# Shaping a nanobody against a crab RRP5 homolog

The target is a sequence from protein RRP5 homolog isoform X2 of the Chinese mitten crab, Eriocheir sinensis. The site is a largely helical surface with an adjoining tryptophan-bearing loop.

Target sequence: MDFETMLQGSPNSSAVWIQFVSFHLESAEVDKAKAVARRALQVMDAQEEEERLNVWTVLLRLEVLYGGPESVAEAYREALATNDQLKVHLAMAMVYAESENPWRPRGCTSTCPRSSVRS

Starting nanobody: QVQLQESGGGLVQAGGSLRLSCAASGRLAPDSALGWFRQAPGKEREFVAAIIWGGGRTYDADSVKGRFAISRDNAKNTVYLQMNSLKPEDTAVYYCAARRVVTGPYLGGGPDYWGQGTQVTVSS

Predicted complex (target, then binder):
Amino acid sequence: MDFETMLQGSPNSSAVWIQFVSFHLESAEVDKAKAVARRALQVMDAQEEEERLNVWTVLLRLEVLYGGPESVAEAYREALATNDQLKVHLAMAMVYAESENPWRPRGCTSTCPRSSVRS
Amino acid sequence: QVQLQESGGGLVQAGGSLRLSCAASGRLAPDSALGWFRQAPGKEREFVAAIIWGGGRTYDADSVKGRFAISRDNAKNTVYLQMNSLKPEDTAVYYCAARRVVTGPYLGGGPDYWGQGTQVTVSS
Repeated sequence: MDFETMLQGSPNSSAVWIQFVSFHLESAEVDKAKAVARRALQVMDAQEEEERLNVWTVLLRLEVLYGGPESVAEAYREALATNDQLKVHLAMAMVYAESENPWRPRGCTSTCPRSSVRS
Repeated sequence: QVQLQESGGGLVQAGGSLRLSCAASGRLAPDSALGWFRQAPGKEREFVAAIIWGGGRTYDADSVKGRFAISRDNAKNTVYLQMNSLKPEDTAVYYCAARRVVTGPYLGGGPDYWGQGTQVTVSS
């Protein structure tokens, strides 16, 4: 799959960027996967708030899973500075819940409604 | 494109041990979470244990902590659940399951793939 050609046509599509991240993860290239996510955030238009937040969430997941506490804190601070703070706090809470149980978020049973996120 | 096949279930006396295996057919990305759920008669399916394929980070439900251990064998593309000090309450169908953590959906996006299950029966 030629992601560079796809991105020339759809540079603001988080779905395409996330497929590119996934390609590198499938190749066990975690550093390259992080670099793709960071590049997406440099390339995507600032007004594409939802698409950008999708990529921030992927980057936060990558740092929580493969980075250390300092890289997580840095990514979180950067996300807060460039996005709606409430949405970033909610995304980070979800990412931390996933990191404690990839199947069952903290404070939720198997019957917990999908919208257990509190706004 | 991942298919999961469980094995190793059976009948065992309380206090005994069993080792479940889950063989995956297909490539597992480093952010794949593979794990075990169980469902006892008349109860909802519950999380037991999980392992992240890349790095091997593990997770346990409180009800099995200290008694069950999850592990992997990269060469065989297989995840194991070692079950020790088995109790009648552990009787259930055990399911292997998998999802992608980084690129997959969050909340409400349960496992992407399920095995068909293997019966574990613990008698007193």

Every structure and binding outcome here comes from computational prediction, not from measurement. Residues are numbered sequentially along each chain, not by an antibody scheme.

At the start, the binder's CDR1 lies against target L25, E26, A28 and Y66, while CDR2 reaches target L65 and the stretch around S99. CDR3 crosses the helices at target I18, S22, R61 and M94. Framework and CDR side chains gather around the target's W103. Each step mutates the incumbent, the best design so far, and is judged against it.

## Step 1: P30Q/T103H

The pair P30Q/T103H is predicted to underperform the incumbent. Binder P30 in CDR1 rests against target L25 and A28, with a backbone hydrogen bond to Y66, while binder T103 in CDR3 sits on target I18 and S22. The variant cannot be placed reliably, so there are no new contacts to read, and neither mutation can be singled out.

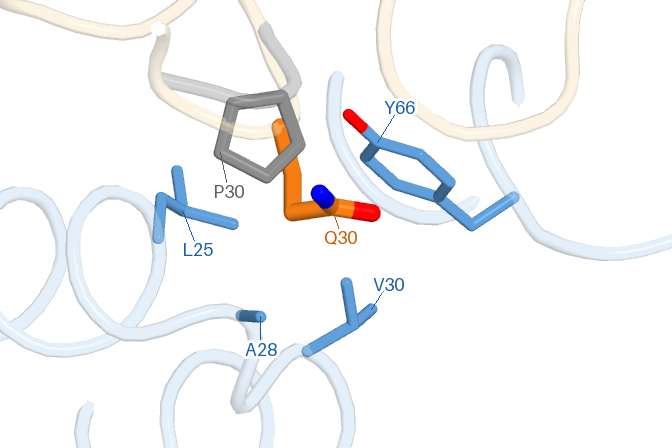
Binder P30Q is shown near target L25, A28, V30 and Y66, with the old side chain gray, the new one orange and target residues blue. The close-ups each come from a single predicted structure, whose polar contacts are dashed; the description keeps to bonds found in a majority of the models.

## Step 2: D31M

With D31M, predicted binding weakens sharply. The CDR1 aspartate lies against target L25 and hydrogen-bonds through its backbone to Y66. Methionine could in principle do both, yet no dependable pose emerges. The contacts do not explain this, though the loop may need a short, polar side chain here.

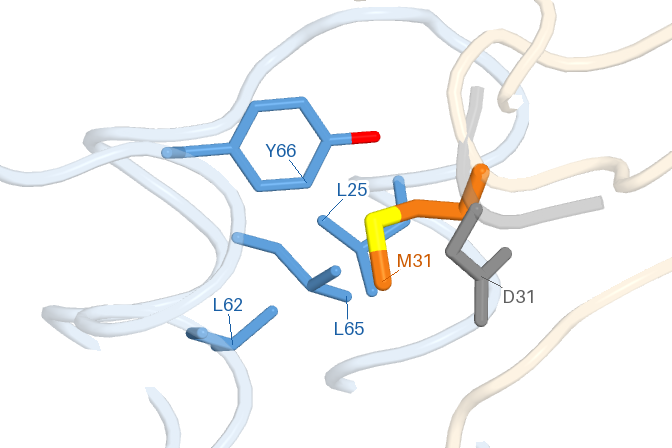
Binder D31M is shown with target L25, L62, L65 and Y66.

## Step 3: T103K

In the T103K variant, modelled recognition of the target is far poorer. Threonine is compact and fits against the target helix carrying I18 and S22. Lysine brings a long, charged chain to that partly hydrophobic surface, which may be why the variant finds no convincing placement.

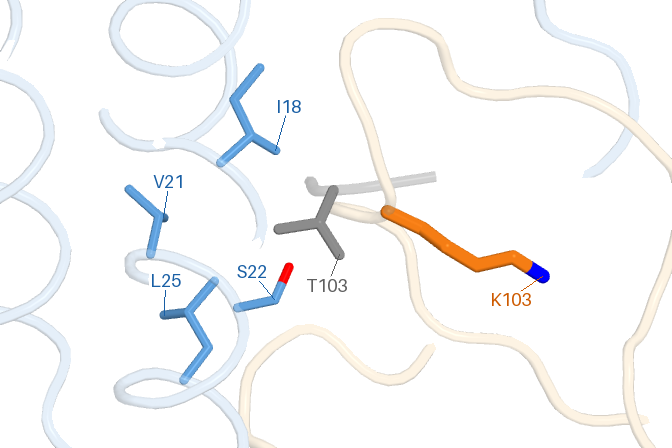
Binder T103K is shown beside target I18, V21, S22 and L25.

## Step 4: G108R

Predicted binding by the G108R variant resembles that of the incumbent. This CDR3 glycine has no consistent target contact, and the arginine only grazes the target's P105 and G107. There seems to be room for it but little to engage. The starting design stays.

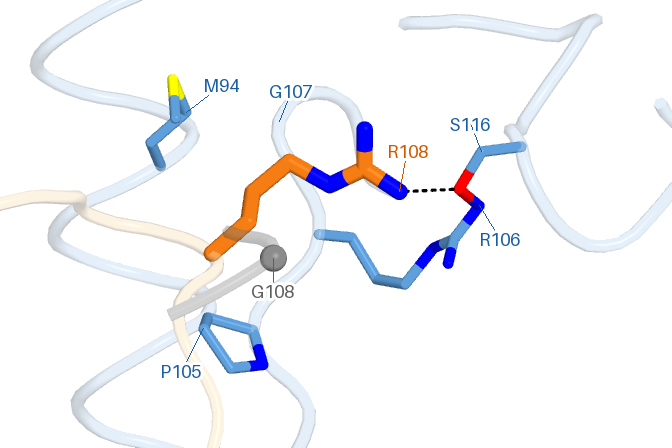
Binder G108R is shown near target M94, P105, R106 and G107, with the old binder laid onto the new pose.

## Step 5: G55V/P105Y

The pair G55V/P105Y is predicted to outperform the incumbent and is carried forward. In CDR2, valine meets target Y66 where glycine had no steady partner. In CDR3, a proline that only brushed target R61 becomes a tyrosine lying against target R106, a familiar pairing of aromatic ring and arginine.

The pose shifts too. Binder R27 gains a hydrogen bond to the target E26 backbone and binder Y106 reaches target I18, although binder R99 nears the like-charged target R106. Binder F47 leaves target W103, and binder G104 loses its backbone bond to target R61. Added packing plausibly outweighs these costs, but the credit cannot be divided between the mutations.

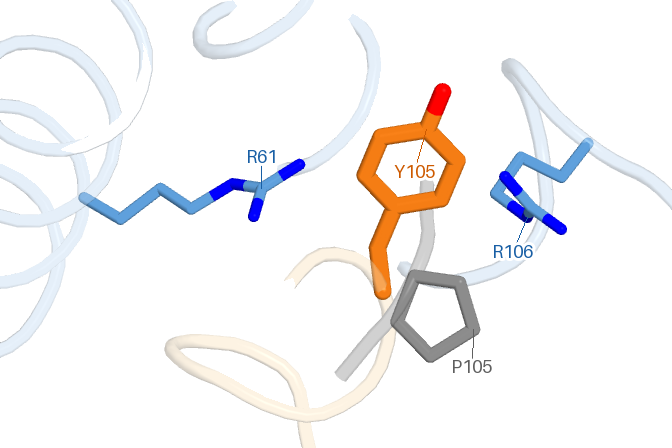
Binder P105Y is shown with target R61 and R106.

## Step 6: T103I

With T103I, computed binding falls steeply. Threonine still sits on target I18 and S22 in the incumbent, whereas the variant has no trustworthy pose. Isoleucine keeps the branched shape but is larger and lacks the hydroxyl, suggesting that size, polarity or both matter here.

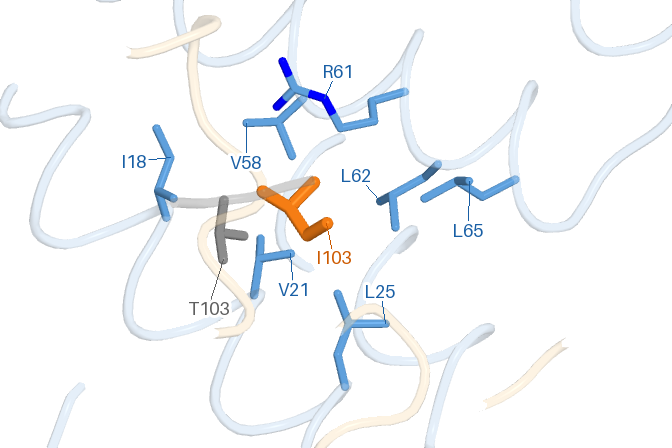
Binder T103I is shown among target I18, V21, L25, V58, R61 and L62.

## Step 7: G35Q/V55Y

In the G35Q/V55Y variant, predicted recognition is much poorer. Binder G35, at the end of CDR1, just reaches target W103, and binder V55 leans on target Y66. Both mutations add considerable bulk, and the binder's position becomes uncertain. Crowding at either place is a reasonable guess.

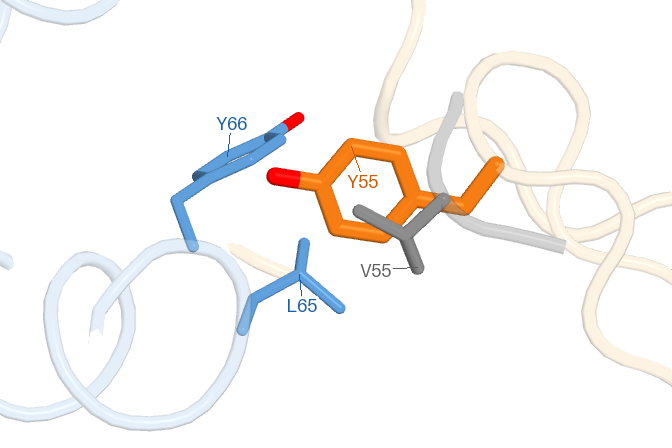
Binder V55Y is shown beside target L65 and Y66.

## Step 8: A50V/V102W

Modelled binding by the A50V/V102W variant trails far behind the incumbent's. Binder A50 in CDR2 touches target W103. Binder V102 in CDR3 nestles among target L25, R61 and L62, with a backbone hydrogen bond to R61. Larger side chains may overfill either space, but without a reliable pose or separate variants we cannot tell which.

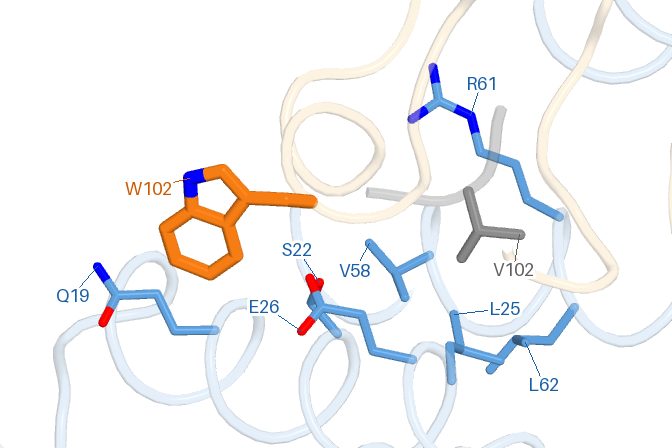
Binder V102W is shown near target S22, L25, V58, R61 and L62, with the variant laid onto the earlier design's pose.

## Step 9: D112I

The mutation D112I is predicted to outperform the incumbent and is kept. The CDR3 aspartate hydrogen-bonds to target W103 and touches T109, whereas isoleucine packs against W103. The broad indole ring plausibly suits a hydrophobic neighbour better than a carboxylate that is costly to bury.

As the pose adjusts, binder F47 returns to target W103, binder Y105 reaches target I18, and the backbone bond to target R61 is regained by binder G104 but lost by V102. Binder R99 also moves away from target R106. The benefit may therefore be spread across the interface.

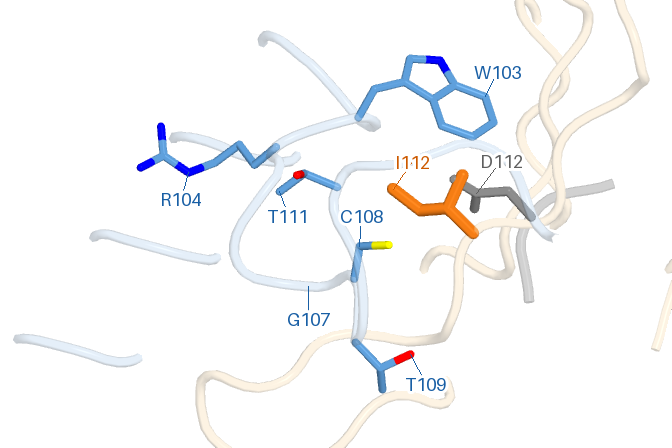
Binder D112I is shown with target W103, R104, G107 and T109.

## Step 10: T103Y

With T103Y, predicted binding weakens greatly. The threonine's fit against target I18 and S22 gives way to an unresolved pose. Tyrosine offers a hydroxyl, but at the far end of a large ring. Every replacement so far is bigger than threonine, so limited room is the simplest inference.

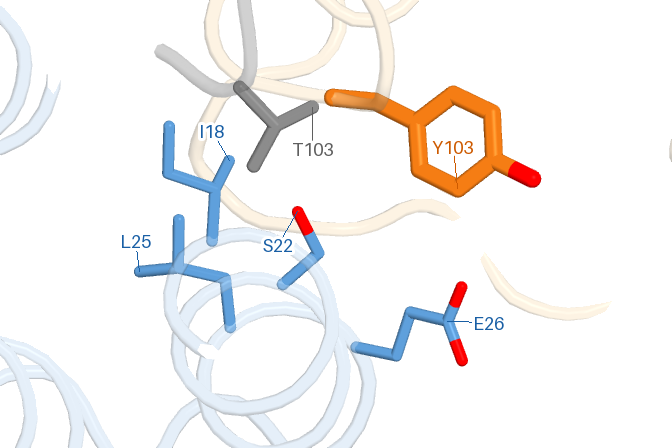
Binder T103Y is shown beside target I18, S22, L25 and E26.

## Step 11: A97M

In the A97M variant, computed recognition is far poorer. At the base of CDR3, both alanine and methionine touch target W103, but the pose moves. Binder I52 gains contact with target P102, while binder A33 and R99 lose their hold on that proline, and binder G104 loses its bond to target R61. The longer chain may push the target loop out of register.

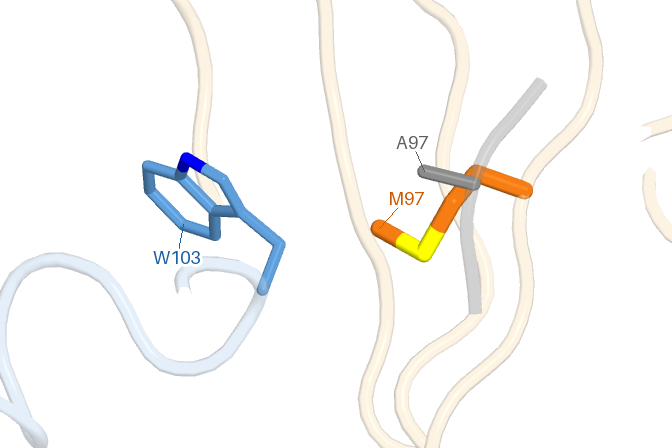
Binder A97M is shown with target W103.

## Step 12: D31I

Predicted binding by the D31I variant falls far short of the incumbent's. The aspartate now only skims target L25, L65 and Y66, so direct contacts hardly explain why the variant cannot be placed with confidence. With methionine and isoleucine both faring badly, a role in CDR1's shape or solvation seems plausible.

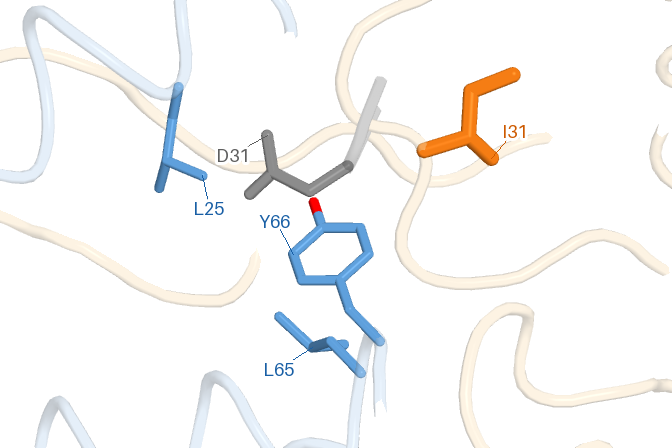
Binder D31I is shown near target L25, L65 and Y66.

## Step 13: P30S

The mutation P30S is predicted to outperform the incumbent by a wide margin and is carried forward. Proline rests on target L25 and A28. Serine makes a backbone-to-backbone hydrogen bond with target L25, and both touches and hydrogen-bonds to target Y66.

Removing proline frees a backbone NH and relaxes the loop, while serine adds a small hydroxyl, which together may let CDR1 seat better. Glutamine also frees that NH, but its effect in step 1 cannot be separated from T103H. Elsewhere, binder D31 settles onto target L25 and binder Y105 gains a backbone bond to target R61, although binder R99 again approaches target R106.

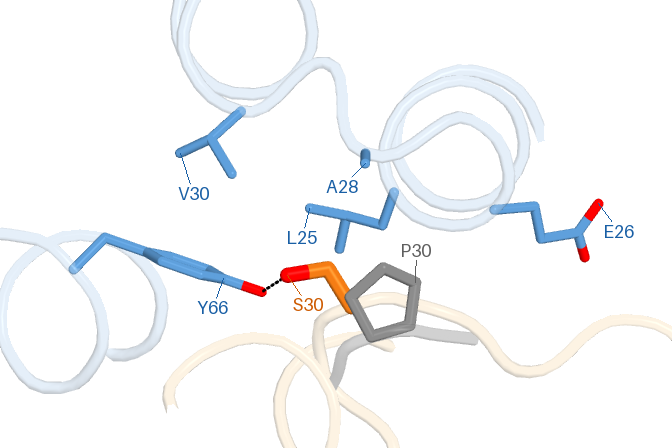
Binder P30S is shown with target L25, E26, A28, V30 and Y66.

## Step 14: A33W/A97M

With A33W/A97M, modelled binding drops sharply. Tryptophan in CDR1 keeps the alanine's contacts with target P102 and W103, but binder M97 has no steady partner. In the shifted pose, binder A50 and R99 also leave target W103, and binder Y59 leaves target E100. This again suggests crowding, although A97M was damaging alone, so the share of A33W is unknown.

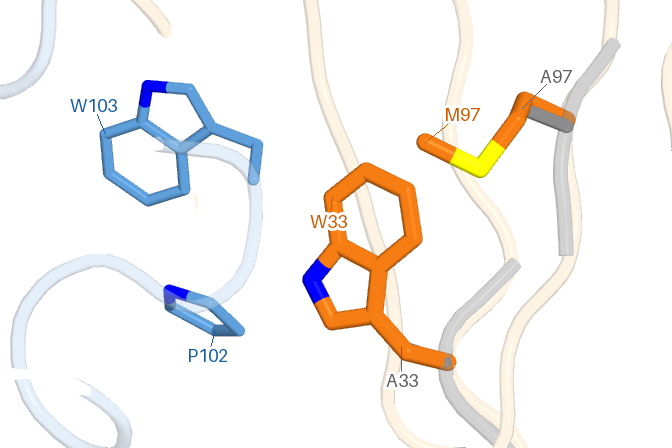
Binder A33W/A97M is shown beside target P102 and W103.

## Step 15: Y106K/G108Y

In the Y106K/G108Y variant, predicted recognition is much poorer. By now binder Y106 in CDR3 lies against target L53, N54, K87 and A91, with hydrogen bonds to N54 and the K87 backbone. Lysine keeps none of this. Binder G108 trades its backbone bond to target R61 for tyrosine packing against target E98 and R104, and binder Y105 also loses its bond to R61. Losing the aromatic anchor is a likely cause, but either mutation could contribute.

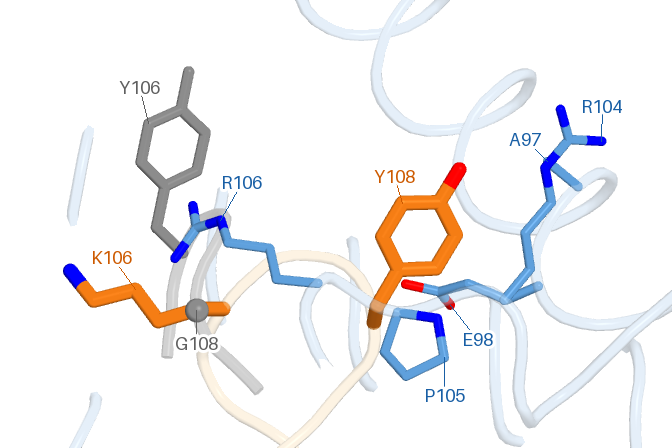
Binder Y106K/G108Y is shown near target A97, E98, R104, P105 and R106, with the old binder laid onto the new pose.

## Step 16: R57V/V101S

Computed binding by the R57V/V101S variant lags far behind the incumbent's. Binder R57 in CDR2 only brushes target L65, and binder V101 in CDR3 lightly touches target R61, L65, E98, P102 and R106. Such slight contacts do not explain the loss of a credible pose, though either residue may support its loop.

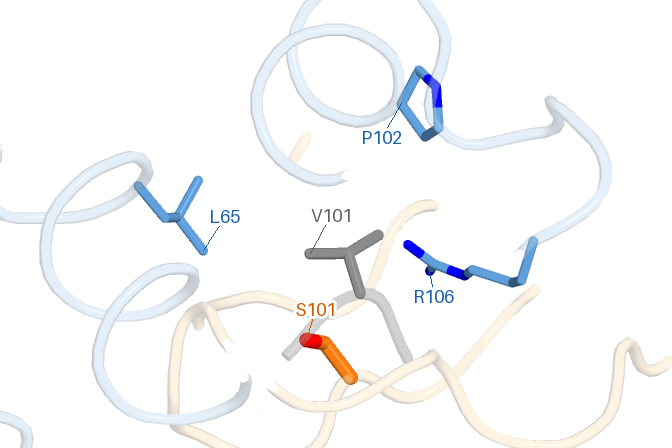
Binder V101S is shown near target L65, P102 and R106, with the variant laid onto the earlier design's pose.

## The resulting design

The best design is the incumbent from step 13, carrying P30S/G55V/P105Y/D112I. It is predicted to bind far better than the start, and its interface is modelled with confidence.

Final nanobody: QVQLQESGGGLVQAGGSLRLSCAASGRLASDSALGWFRQAPGKEREFVAAIIWGVGRTYDADSVKGRFAISRDNAKNTVYLQMNSLKPEDTAVYYCAARRVVTGYYLGGGPIYWGQGTQVTVSS

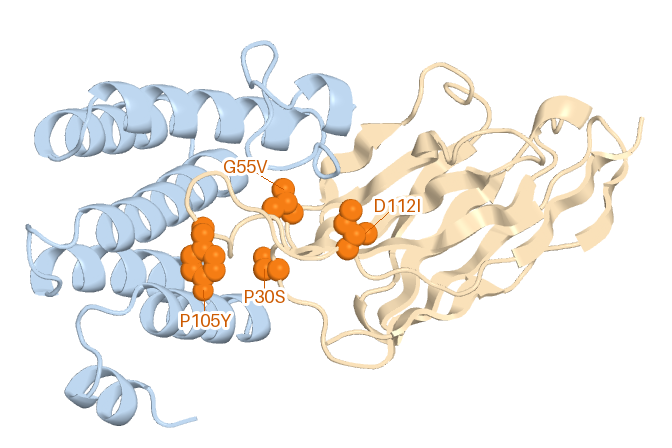
The whole final complex is shown with the target pale blue, the binder pale orange and the side chains of P30S/G55V/P105Y/D112I as orange spheres.

## What this target wants

Around target W103, the predictions favor a hydrophobic enclosure, formed by binder F37, F47, I112 and the small A33, A50 and A97, with R99 alongside. At target L25 and Y66, they favor a small hydrogen-bonding residue at binder position 30, with D31 retained.

Across the helices, the favored design has compact binder V102 and T103, while binder R100 hydrogen-bonds to target S22 and forms a salt bridge with E26. Binder G104, Y105 and G108 offer their backbones to target R61, and the aromatic binder Y106 lies between target N54 and K87. Binder V55 and Y105 add packing, though they are supported only as a pair.

The predictions argue against enlarging binder T103, making D31 hydrophobic or putting methionine at 97. More tentatively, since the evidence comes from paired mutations, they disfavor extra bulk at binder positions 35, 50, 55 and 102, and replacing R57, V101 or Y106. Even a residue that scarcely touches this target may not be free to change.